The starting design is a 119-residue nanobody (VHH) set against a HicA family toxin from a type II toxin-antitoxin system of Desulfosarcina. Every complex described here is a computed model, and every binding outcome is a prediction drawn from such models, with nothing measured.

Target sequence: MLSTKWFSPTVKPVRRCRSETLSSSNCPLRSSMSVKRRDLVRYMEQHDFYLLREGANHAIYTNGTKIIPVKRHRQFDRITANELCKQAGIKPKF

Starting nanobody: QVQLVESGGGLVQAGGSLRLSCAASGYTDSISGMGWYRQAPGKERELVAGISIRNGNTYYADSVKGRFTISRDNAKNTVYLQMNSLKPEDTAVYYCAAYDRSYSRWAYWGQGTQVTVSS

Predicted structure:
């Protein structure tokens, strides 16, 4: 007998990317236009933000009225970067 | 080279006032802010007040709001810190600093000026 397999291999979650007849527009959106941290910080600096202090997990920026923590990731997805811009009161452009 | 020179420190009684000046030379277009840090003995340096070069927006630490005013003389590349209602806990070395967007940090520092507030 009769080795019955006890587990399926753990499969990395597959996004709902469909491999139908034509390319799916949803797959390209999920694939990764990312925003480099330095570009996000430079955009904030163009809008008068500067470093208030460094923390272990994030750097804190201010323009005098807003205080914005920016995580120390080397890059951010576009949605996260644009949400930071909204929190900072500047036009999302990523 | 950017150089920052502070003046105006000294000894003052509690409740008194002082005005610090910071003269900047060698200014570059990448400098976007100026500010005043202070460091008391045994404590970390803290940003007390900042001013944006382009639009004049100001930042104040909570401990000094309503007592300190940062201002800038556009014609002379000079930044001032008016310190009113001084308290003994304001005793520190005060440093002028300039923020450089090219390095994304406070890249230029003066030598510091001592402010001592006696009770």
């Amino acid at each position: 007998m009769l080795s019955t397999k006890w587990f399926s291999p753990t499969v990395k979650p597959v996004r709902r990317c469909r491999s139908e007849t034509l390319s799916s527009s949803n797959c390209p959106l999920r694939s990764s236009m990312s925003v480099k941290r330095r570009d996000l910080v430079r955009y904030m600096e163009q809008h008068d933000f500067y470093l208030l202090r460094e923390g272990a997990n994030h750097a804190i920026y201010t323009n005098g009225t807003k205080i914005i923590p920016v995580k120390r990731h080397r890059q951010f997805d576009r949605i996260t970067a644009n949400e930071l811009c909204k929190q900072a009161g500047i036009k999302p452009k990523f | 080279q950017v150089q920052l020179v502070e003046s105006g420190g000294g000894l003052v009684q509690a409740g008194g006032s002082l005005r610090l000046s910071c003269a900047a030379s060698g200014y570059t277009d990448s400098i976007s802010g100026m500010g005043w840090y202070r460091q008391a003995p045994g404590k970390e340096r803290e940003l007390v007040a900042g001013i944006s070069i382009r639009n004049g927006n100001t930042y104040y630490a909570d401990s000094v709001k309503g007592r300190f005013t940062i201002s800038r003389d556009n014609a002379k590349n000079t930044v001032y810190l008016q310190m009113n209602s001084l308290k003994p806990e304001d005793t520190a070395v005060y440093y002028c600093a300039a923020y450089d967007r090219s390095y994304s940090r406070w890249a230029y520092w003066g030598q510091g000026t001592q402010v001592t507030v006696s009770s």

Residues are numbered sequentially along each chain, without an antibody numbering scheme. The nanobody covers a patch of the target that runs from E45 on a helix, through a loop bearing D48, into a strand made of Y50, L51 and L52, with T62, N63 and G64 alongside.

From the binder's CDR3, Y99 and S104 hydrogen-bond to target E45, and R101 rests against it. Binder Y99 also lies across target E45, Y50 and L51, while binder W106 meets Y50 and hydrogen-bonds to the backbone of L51. In CDR2, S52 and N55 hydrogen-bond to target D48, and R54 forms a salt bridge with it and a hydrogen bond to the backbone of target Q46. Binder Y59 covers target L52, T62 and G64, and framework residue L47 also touches L52.

## Mutant 1: N57F

With N57F in CDR2, predicted binding is weaker than for the starting design, which serves as the baseline. The asparagine only grazes target N63, in a loop. The phenylalanine mutant cannot be placed reliably on the target, so its contacts are unknown. A large nonpolar ring may be a poor neighbor for this polar loop, and the mutation is dropped.

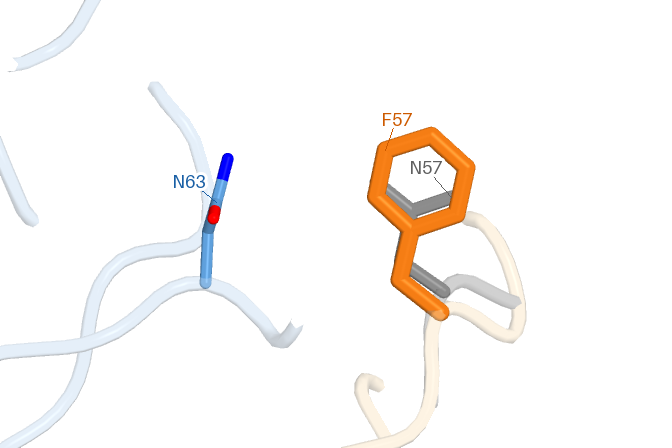
The N57F site beside target N63, with the old side chain in gray, the new one in orange and the target in blue. Here and below, any dashes link polar atoms that lie close in one sampled model; the text counts only contacts that most of the models share.

## Mutant 2: S104F

The CDR3 mutation S104F is strongly disfavored by the calculation. In the baseline, the serine hydroxyl hydrogen-bonds to target E45, whereas the mutant has no dependable binding geometry. Phenylalanine cannot donate that bond, and a plausible cost is that it leaves the carboxylate beside a nonpolar ring. Serine stays.

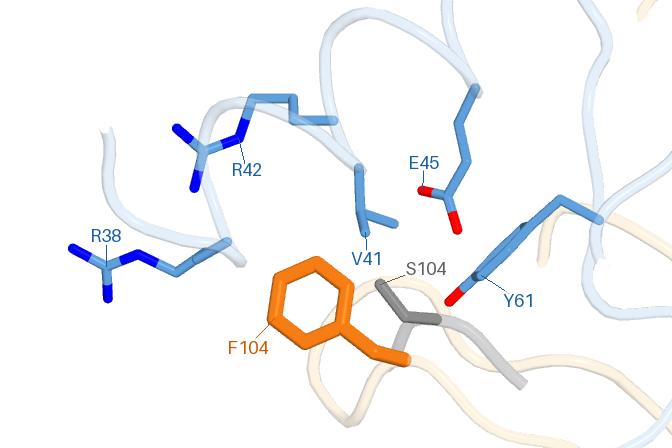
S104F shown with target R38, V41, R42, E45 and Y61.

## Mutant 3: Y59I/Y99F

Computed binding goes down sharply for Y59I/Y99F, which changes a tyrosine in CDR2 and another in CDR3. Binder Y59 ordinarily lies on target L52, T62 and G64, and binder Y99 combines a hydrogen bond to E45 with packing against E45, Y50 and L51. Isoleucine gives up the flat ring at one site, and phenylalanine gives up the hydroxyl at the other. No trustworthy complex emerges, and this mutant alone cannot apportion the loss. Neither mutation is kept.

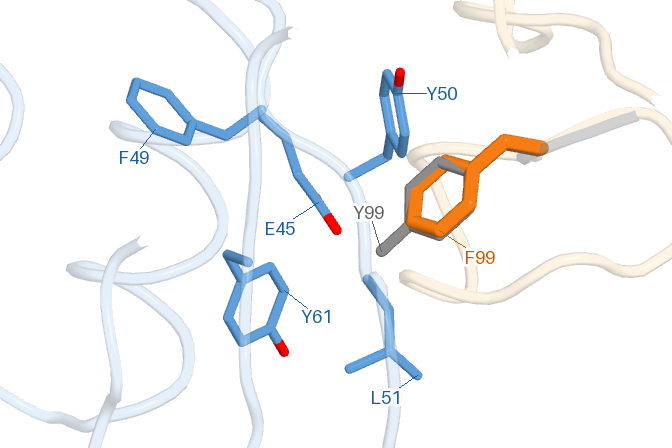
Y99F, with the mutant laid onto the baseline pose, among target E45, F49, Y50, L51 and Y61.

## Mutant 4: S104I

The S104I mutant is predicted to bind far worse than the baseline. Isoleucine removes the hydroxyl that serine offers to target E45, and the placement of the binder becomes uncertain. An aliphatic and an aromatic side chain now give the same result, which suggests that the fault lies in presenting hydrocarbon to a charged group. The starting design remains the baseline.

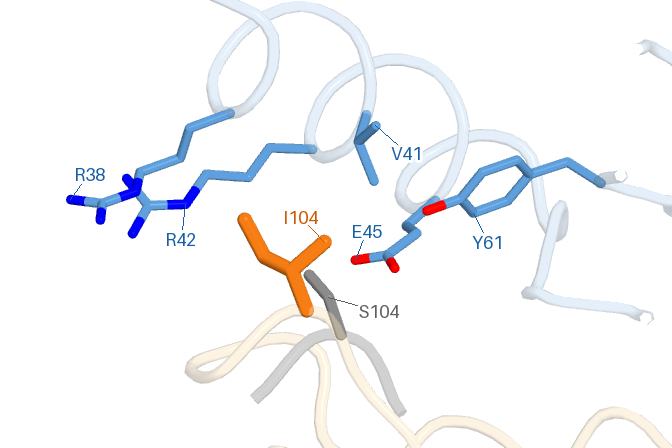
S104I near target E45, with R38, V41, R42 and Y61 also drawn.

## Mutant 5: R101Y

With R101Y in CDR3, the modelled interaction gets stronger. The arginine rests against target E45 without forming a salt bridge. Tyrosine spreads along the target's R42, E45 and Q46, and a hydrogen bond involving backbone links it to R42. A broad ring can lie against the methylene groups of such long polar side chains, which may account for the gain.

The binder also shifts. Its S32, in CDR1, now touches target D48 and hydrogen-bonds to the backbone of F49, while its S52 moves its hydrogen bond from the side chain of D48 to the backbone. These changes may contribute too. R101Y joins the baseline.

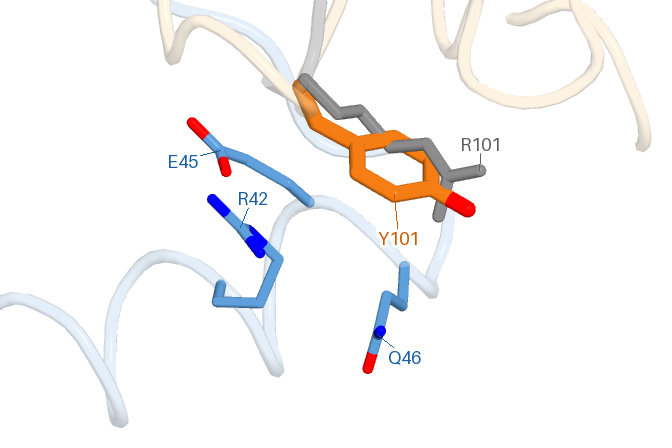
R101Y alongside target R42, E45 and Q46.

## Mutant 6: S32Q/W106I

Predicted binding is much weaker for S32Q/W106I. In the baseline, binder S32 makes its newly acquired contacts with target D48 and F49, and binder W106 lies against Y50 while hydrogen-bonding to the backbone of L51. The mutant settles into no credible arrangement. Isoleucine has neither the broad face nor the ring NH of tryptophan, and glutamine may be too long to stand in for serine. Either could be responsible, and both are discarded.

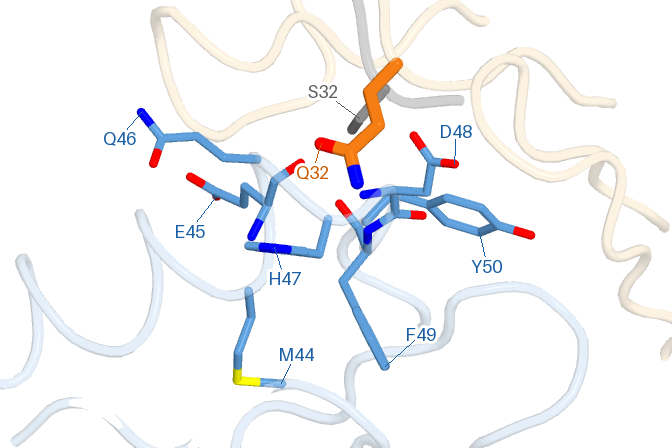
S32Q, with the mutant laid onto the baseline pose, beside the target stretch from M44 to Y50.

## Mutant 7: Y99W

The calculation heavily disfavors Y99W. Tyrosine at this CDR3 position fits against target E45, Y50 and L51 and hydrogen-bonds to E45. With tryptophan, the model offers no reliable contacts to compare. An indole is also aromatic and can donate a hydrogen bond, but it is larger and holds its donor elsewhere, so the site probably depends on the particular shape of tyrosine. Y99 is retained.

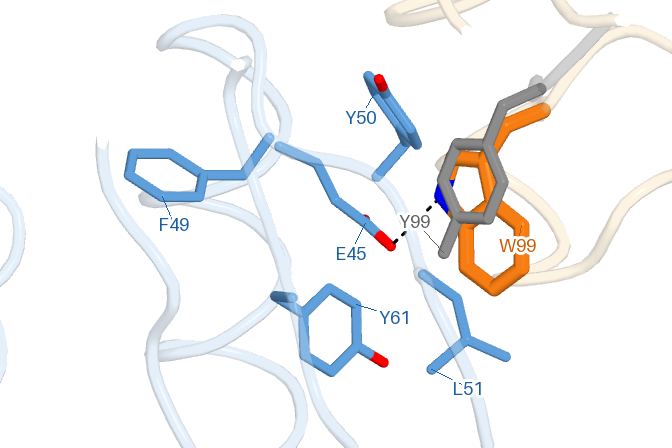
Y99W surrounded by target E45, F49, Y50, L51 and Y61.

## Mutant 8: I53T

I53T leaves computed binding about where it is. Although this CDR2 residue sits between binder S52 and R54, neither isoleucine nor threonine makes a lasting contact with the target. That would explain why exchanging a nonpolar side chain for a smaller polar one matters so little. The baseline keeps isoleucine.

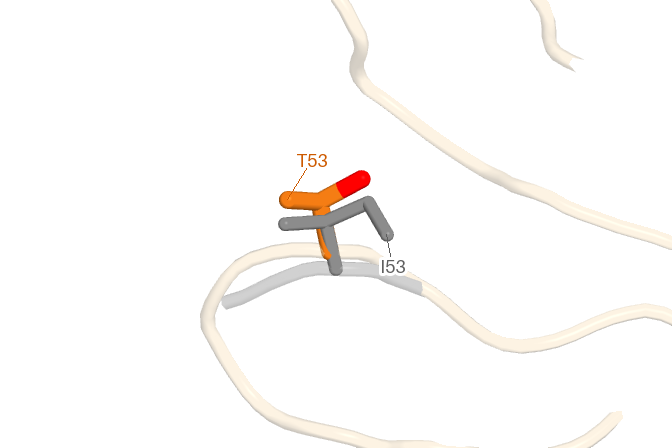
The I53T site, with no target residue near enough to be drawn.

## Mutant 9: Y99N

The modelled interaction gets much weaker with Y99N. Asparagine can donate hydrogen bonds, but it is probably too short to reach target E45 as tyrosine does, and it has no ring to lay over Y50 and L51. The mutant's position on the target is unresolved, so this remains an inference. A larger and a smaller donor have now both fared poorly here, and the baseline is unchanged.

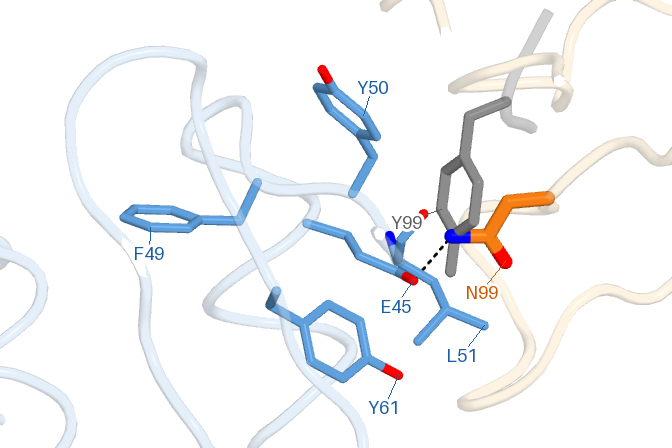
Y99N shown with target E45, F49, Y50, L51 and Y61.

## Mutant 10: G33A

The G33A mutant, altered in CDR1, is predicted to bind far better than the baseline. Glycine scarcely reaches target Y50, whereas the methyl group of alanine sits against it. The methyl probably fills a small gap next to the ring, and alanine may also steady the loop, since its backbone has less freedom than that of glycine.

The binder shifts again. Its S32 leaves target D48 and F49, and its S52 returns from the backbone of D48 to the side chain. The large gain thus comes despite some lost contacts. The baseline now carries G33A/R101Y.

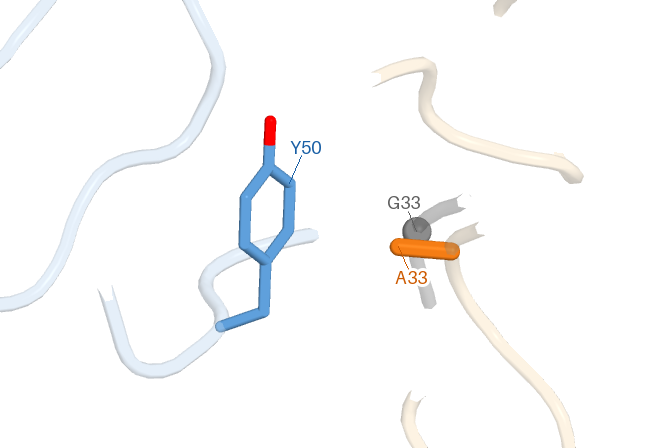
G33A next to target Y50.

## Mutant 11: Y99F

Computed binding goes down when Y99F is made alone. Phenylalanine preserves the packing against target E45, Y50 and L51, but the hydrogen bond to E45 disappears with the hydroxyl. Elsewhere, binder S52 loses its bond to target D48. The comparison suggests that the ring is enough to seat this residue and that the hydroxyl adds to predicted binding. Because the baseline has changed, the result cannot simply be subtracted from that of Y59I/Y99F. Tyrosine stays.

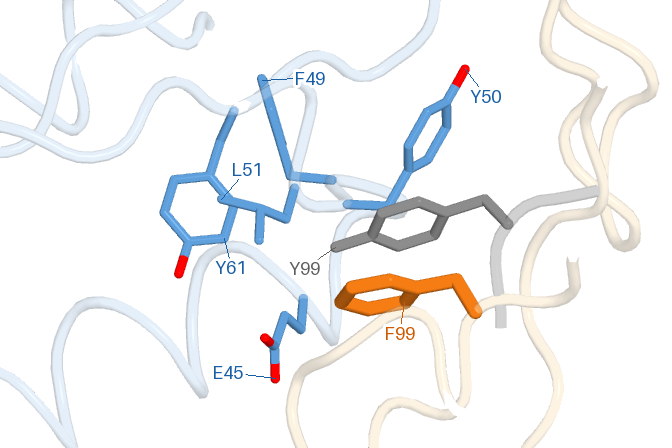
Y99F amid target E45, F49, Y50, L51 and Y61.

## Mutant 12: S52T/Y101K

The pair S52T/Y101K is favored by the calculation. In CDR2, the serine's hydrogen bond to target D48 gives way to threonine packing against target Y50, and binder N55 also loses its bond to D48. In CDR3, Y101 by now rests only on target E45, and lysine does the same, without a salt bridge.

The extra methyl of threonine may improve the enclosure of Y50, and the positive charge of lysine may suit the neighborhood of an acidic residue. Neither mutation is tested alone, so the credit belongs to the pair. The baseline becomes G33A/S52T/R101K, written relative to the start.

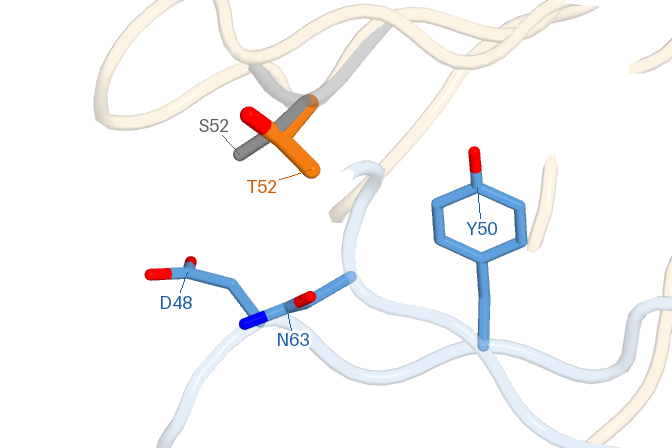
S52T, with the previous binder laid onto the new pose, near target D48, Y50 and N63.

## Mutant 13: A33V

Predicted binding is essentially unchanged by A33V. Valine lies against target Y50 as alanine does, although the binder moves somewhat. The site appears able to accommodate a small branched side chain, with a single methyl already supplying the benefit. Alanine is kept.

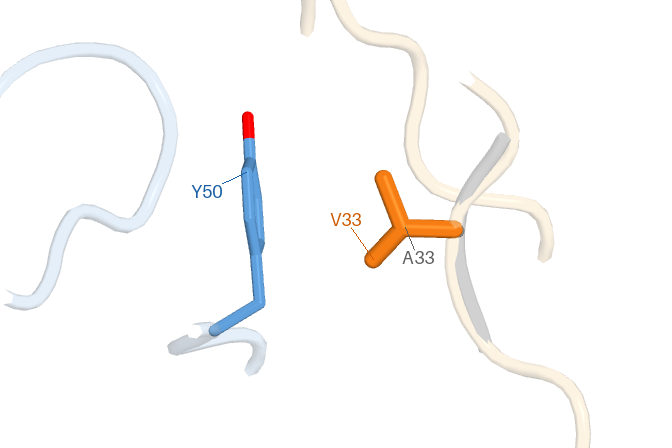
A33V beside target Y50, with the previous binder laid onto the new pose.

## Mutant 14: R54V/S102P

With R54V/S102P, the modelled interaction gets far weaker. Binder R54, in CDR2, lies against target D48 and forms a salt bridge with it, while valine makes no persistent contact. Binder N55 regains its hydrogen bond to D48, evidently without making up the difference. Position 102 in CDR3 has no stable contact as either serine or proline.

Loss of the salt bridge is the most visible explanation. However, proline restricts the backbone and could disturb CDR3 without touching the target, so R54V cannot be assigned the whole effect. Both mutations are dropped.

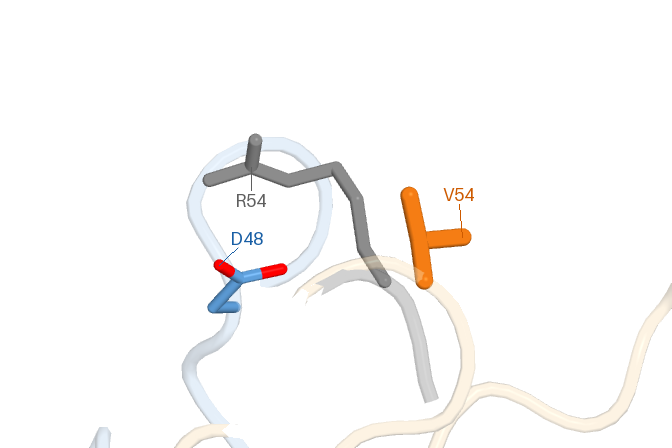
R54V shown with target D48.

## Mutant 15: G50K

The CDR2 mutation G50K sends computed binding steeply down. Binder G50 makes only glancing contact with the target's Y50, and the lysine mutant yields no well-defined complex. Binder A33, T52 and W106 already gather around that target ring, so there may be no room for a long side chain, particularly one whose charge needs water or a partner. Glycine remains.

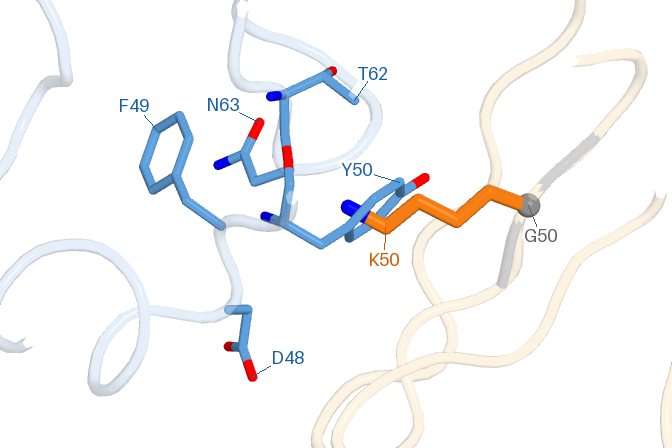
G50K, with the mutant laid onto the baseline pose, near target D48, F49, Y50, T62 and N63.

## Mutant 16: Y103D

The calculation is about indifferent to Y103D. Neither the tyrosine nor the aspartate holds a steady contact with the target, which probably explains why so large a change in size and charge is tolerated. A residue can belong to CDR3 and still contribute little to the interface. The mutation is not carried forward.

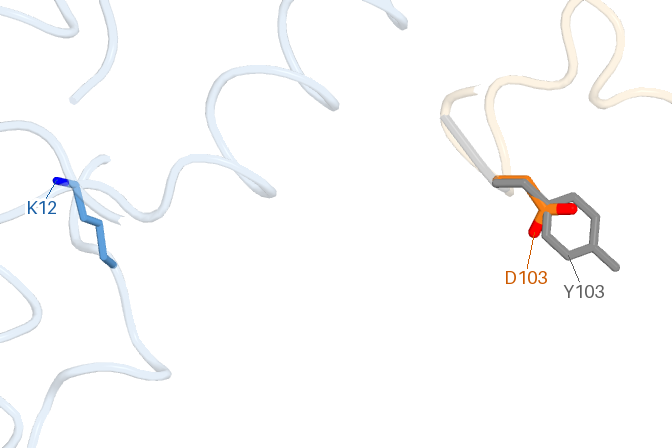
The Y103D site with target K12.

## Mutant 17: Y59S

The Y59S mutant is predicted to bind worse than the baseline. The CDR2 tyrosine covers target L52 and T62, both on strands. Serine gives up that packing and instead hydrogen-bonds to target Y50. The new bond apparently does not repay the lost surface, perhaps because both partners could bond to water nearly as well. Y59 stays in the baseline.

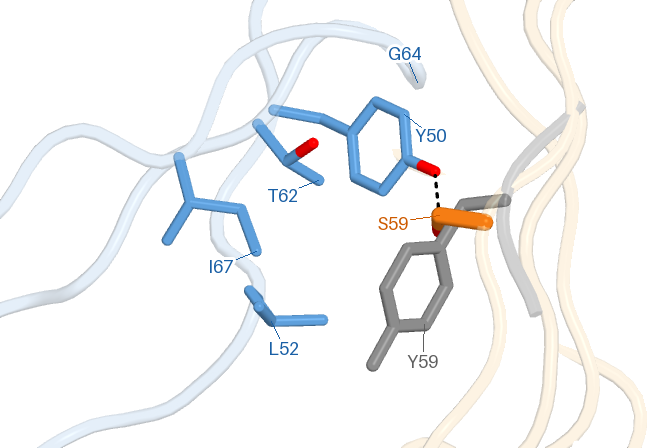
Y59S among target Y50, L52, T62, G64 and I67.

## Mutant 18: S102Q/S104K

The modelled interaction holds roughly steady with S102Q/S104K in CDR3. Position 102 has no lasting target contact before or after. At 104, the serine's hydrogen bond to target E45 becomes a salt bridge, the lysine lies against target R38 and E45, and the binder shifts.

The lysine also comes close to the positive charge of target R42, and that repulsion may offset its new contacts. Set beside S104F and S104I, the result suggests that a polar partner for E45 matters more here than small size. The baseline keeps both serines.

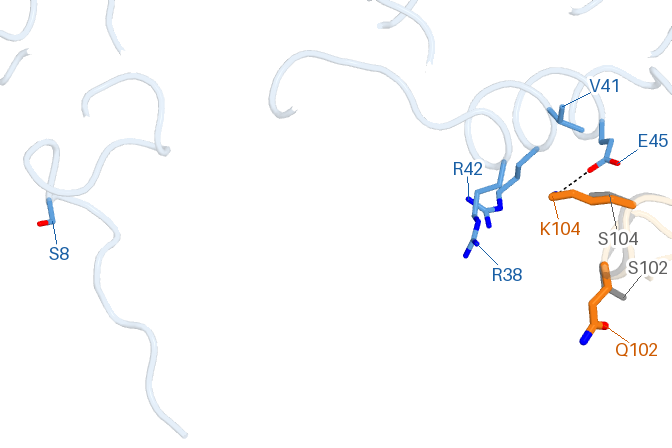
S102Q/S104K shown with target S8, R38, V41, R42 and E45.

## Mutant 19: G50E/R54N

Predicted binding is far weaker for G50E/R54N, both in CDR2. In the baseline, binder G50 just brushes target Y50, and binder R54 pairs with target D48. The mutant cannot be positioned with any certainty. Glutamate may crowd the site as lysine seems to, and asparagine cannot form the salt bridge, so the loop also becomes more negative near an acidic residue. The separate effects are unknown, and neither mutation is adopted.

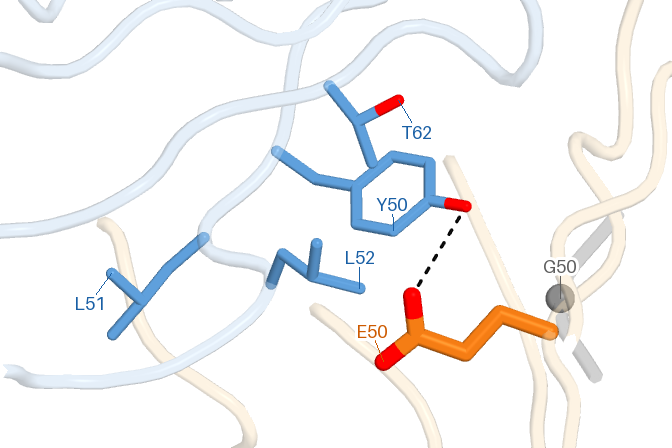
G50E near target Y50, L51, L52 and T62.

## The resulting design

The best design overall is mutant 12, which differs from the start by G33A/S52T/R101K. It is predicted to bind far better than the starting nanobody, and its interface is modelled with confidence.

Final nanobody: QVQLVESGGGLVQAGGSLRLSCAASGYTDSISAMGWYRQAPGKERELVAGITIRNGNTYYADSVKGRFTISRDNAKNTVYLQMNSLKPEDTAVYYCAAYDKSYSRWAYWGQGTQVTVSS

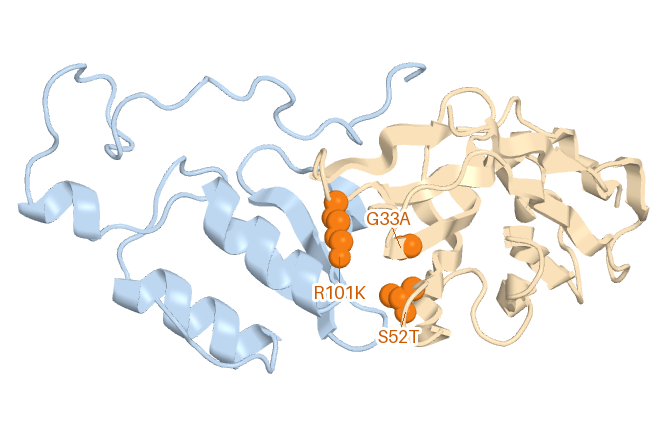
The whole final complex, with the target in pale blue, the binder in pale orange and the side chains changed by G33A/S52T/R101K as orange spheres.

## What the target asks of a binder

The predictions favor close packing around target Y50. Binder position 33 does best with a small nonpolar side chain, alanine or about equally valine, and G33A is the largest gain traceable to one mutation. Threonine at binder 52 also meets Y50 and is favored in combination with lysine at 101. Binder W106 lies against the same target residue and bonds to the backbone of L51, although its replacement is tested only in a pair. Further along, the calculation prefers tyrosine to serine at binder 59, covering target L52 and T62, while framework L47 also rests on L52.

The target's acidic residues are best served, in these models, by donors and positive charges. For E45, the favored partner is tyrosine at binder 99, which supplies both ring and hydroxyl and is preferred to phenylalanine, tryptophan and asparagine. It is supported by a polar residue at 104, either serine or, as tested alongside S102Q, lysine. For D48, the favored designs keep the salt bridge from binder R54, though both mutants that lose this arginine also carry another change.

The predictions argue against nonpolar side chains at binder 104, long charged ones in place of binder G50, and phenylalanine in place of binder N57, which in the final model hydrogen-bonds to the backbone of target N63. Binder positions 53 and 103 make no steady contact with the target and accept the substitutions tried with little change in predicted binding.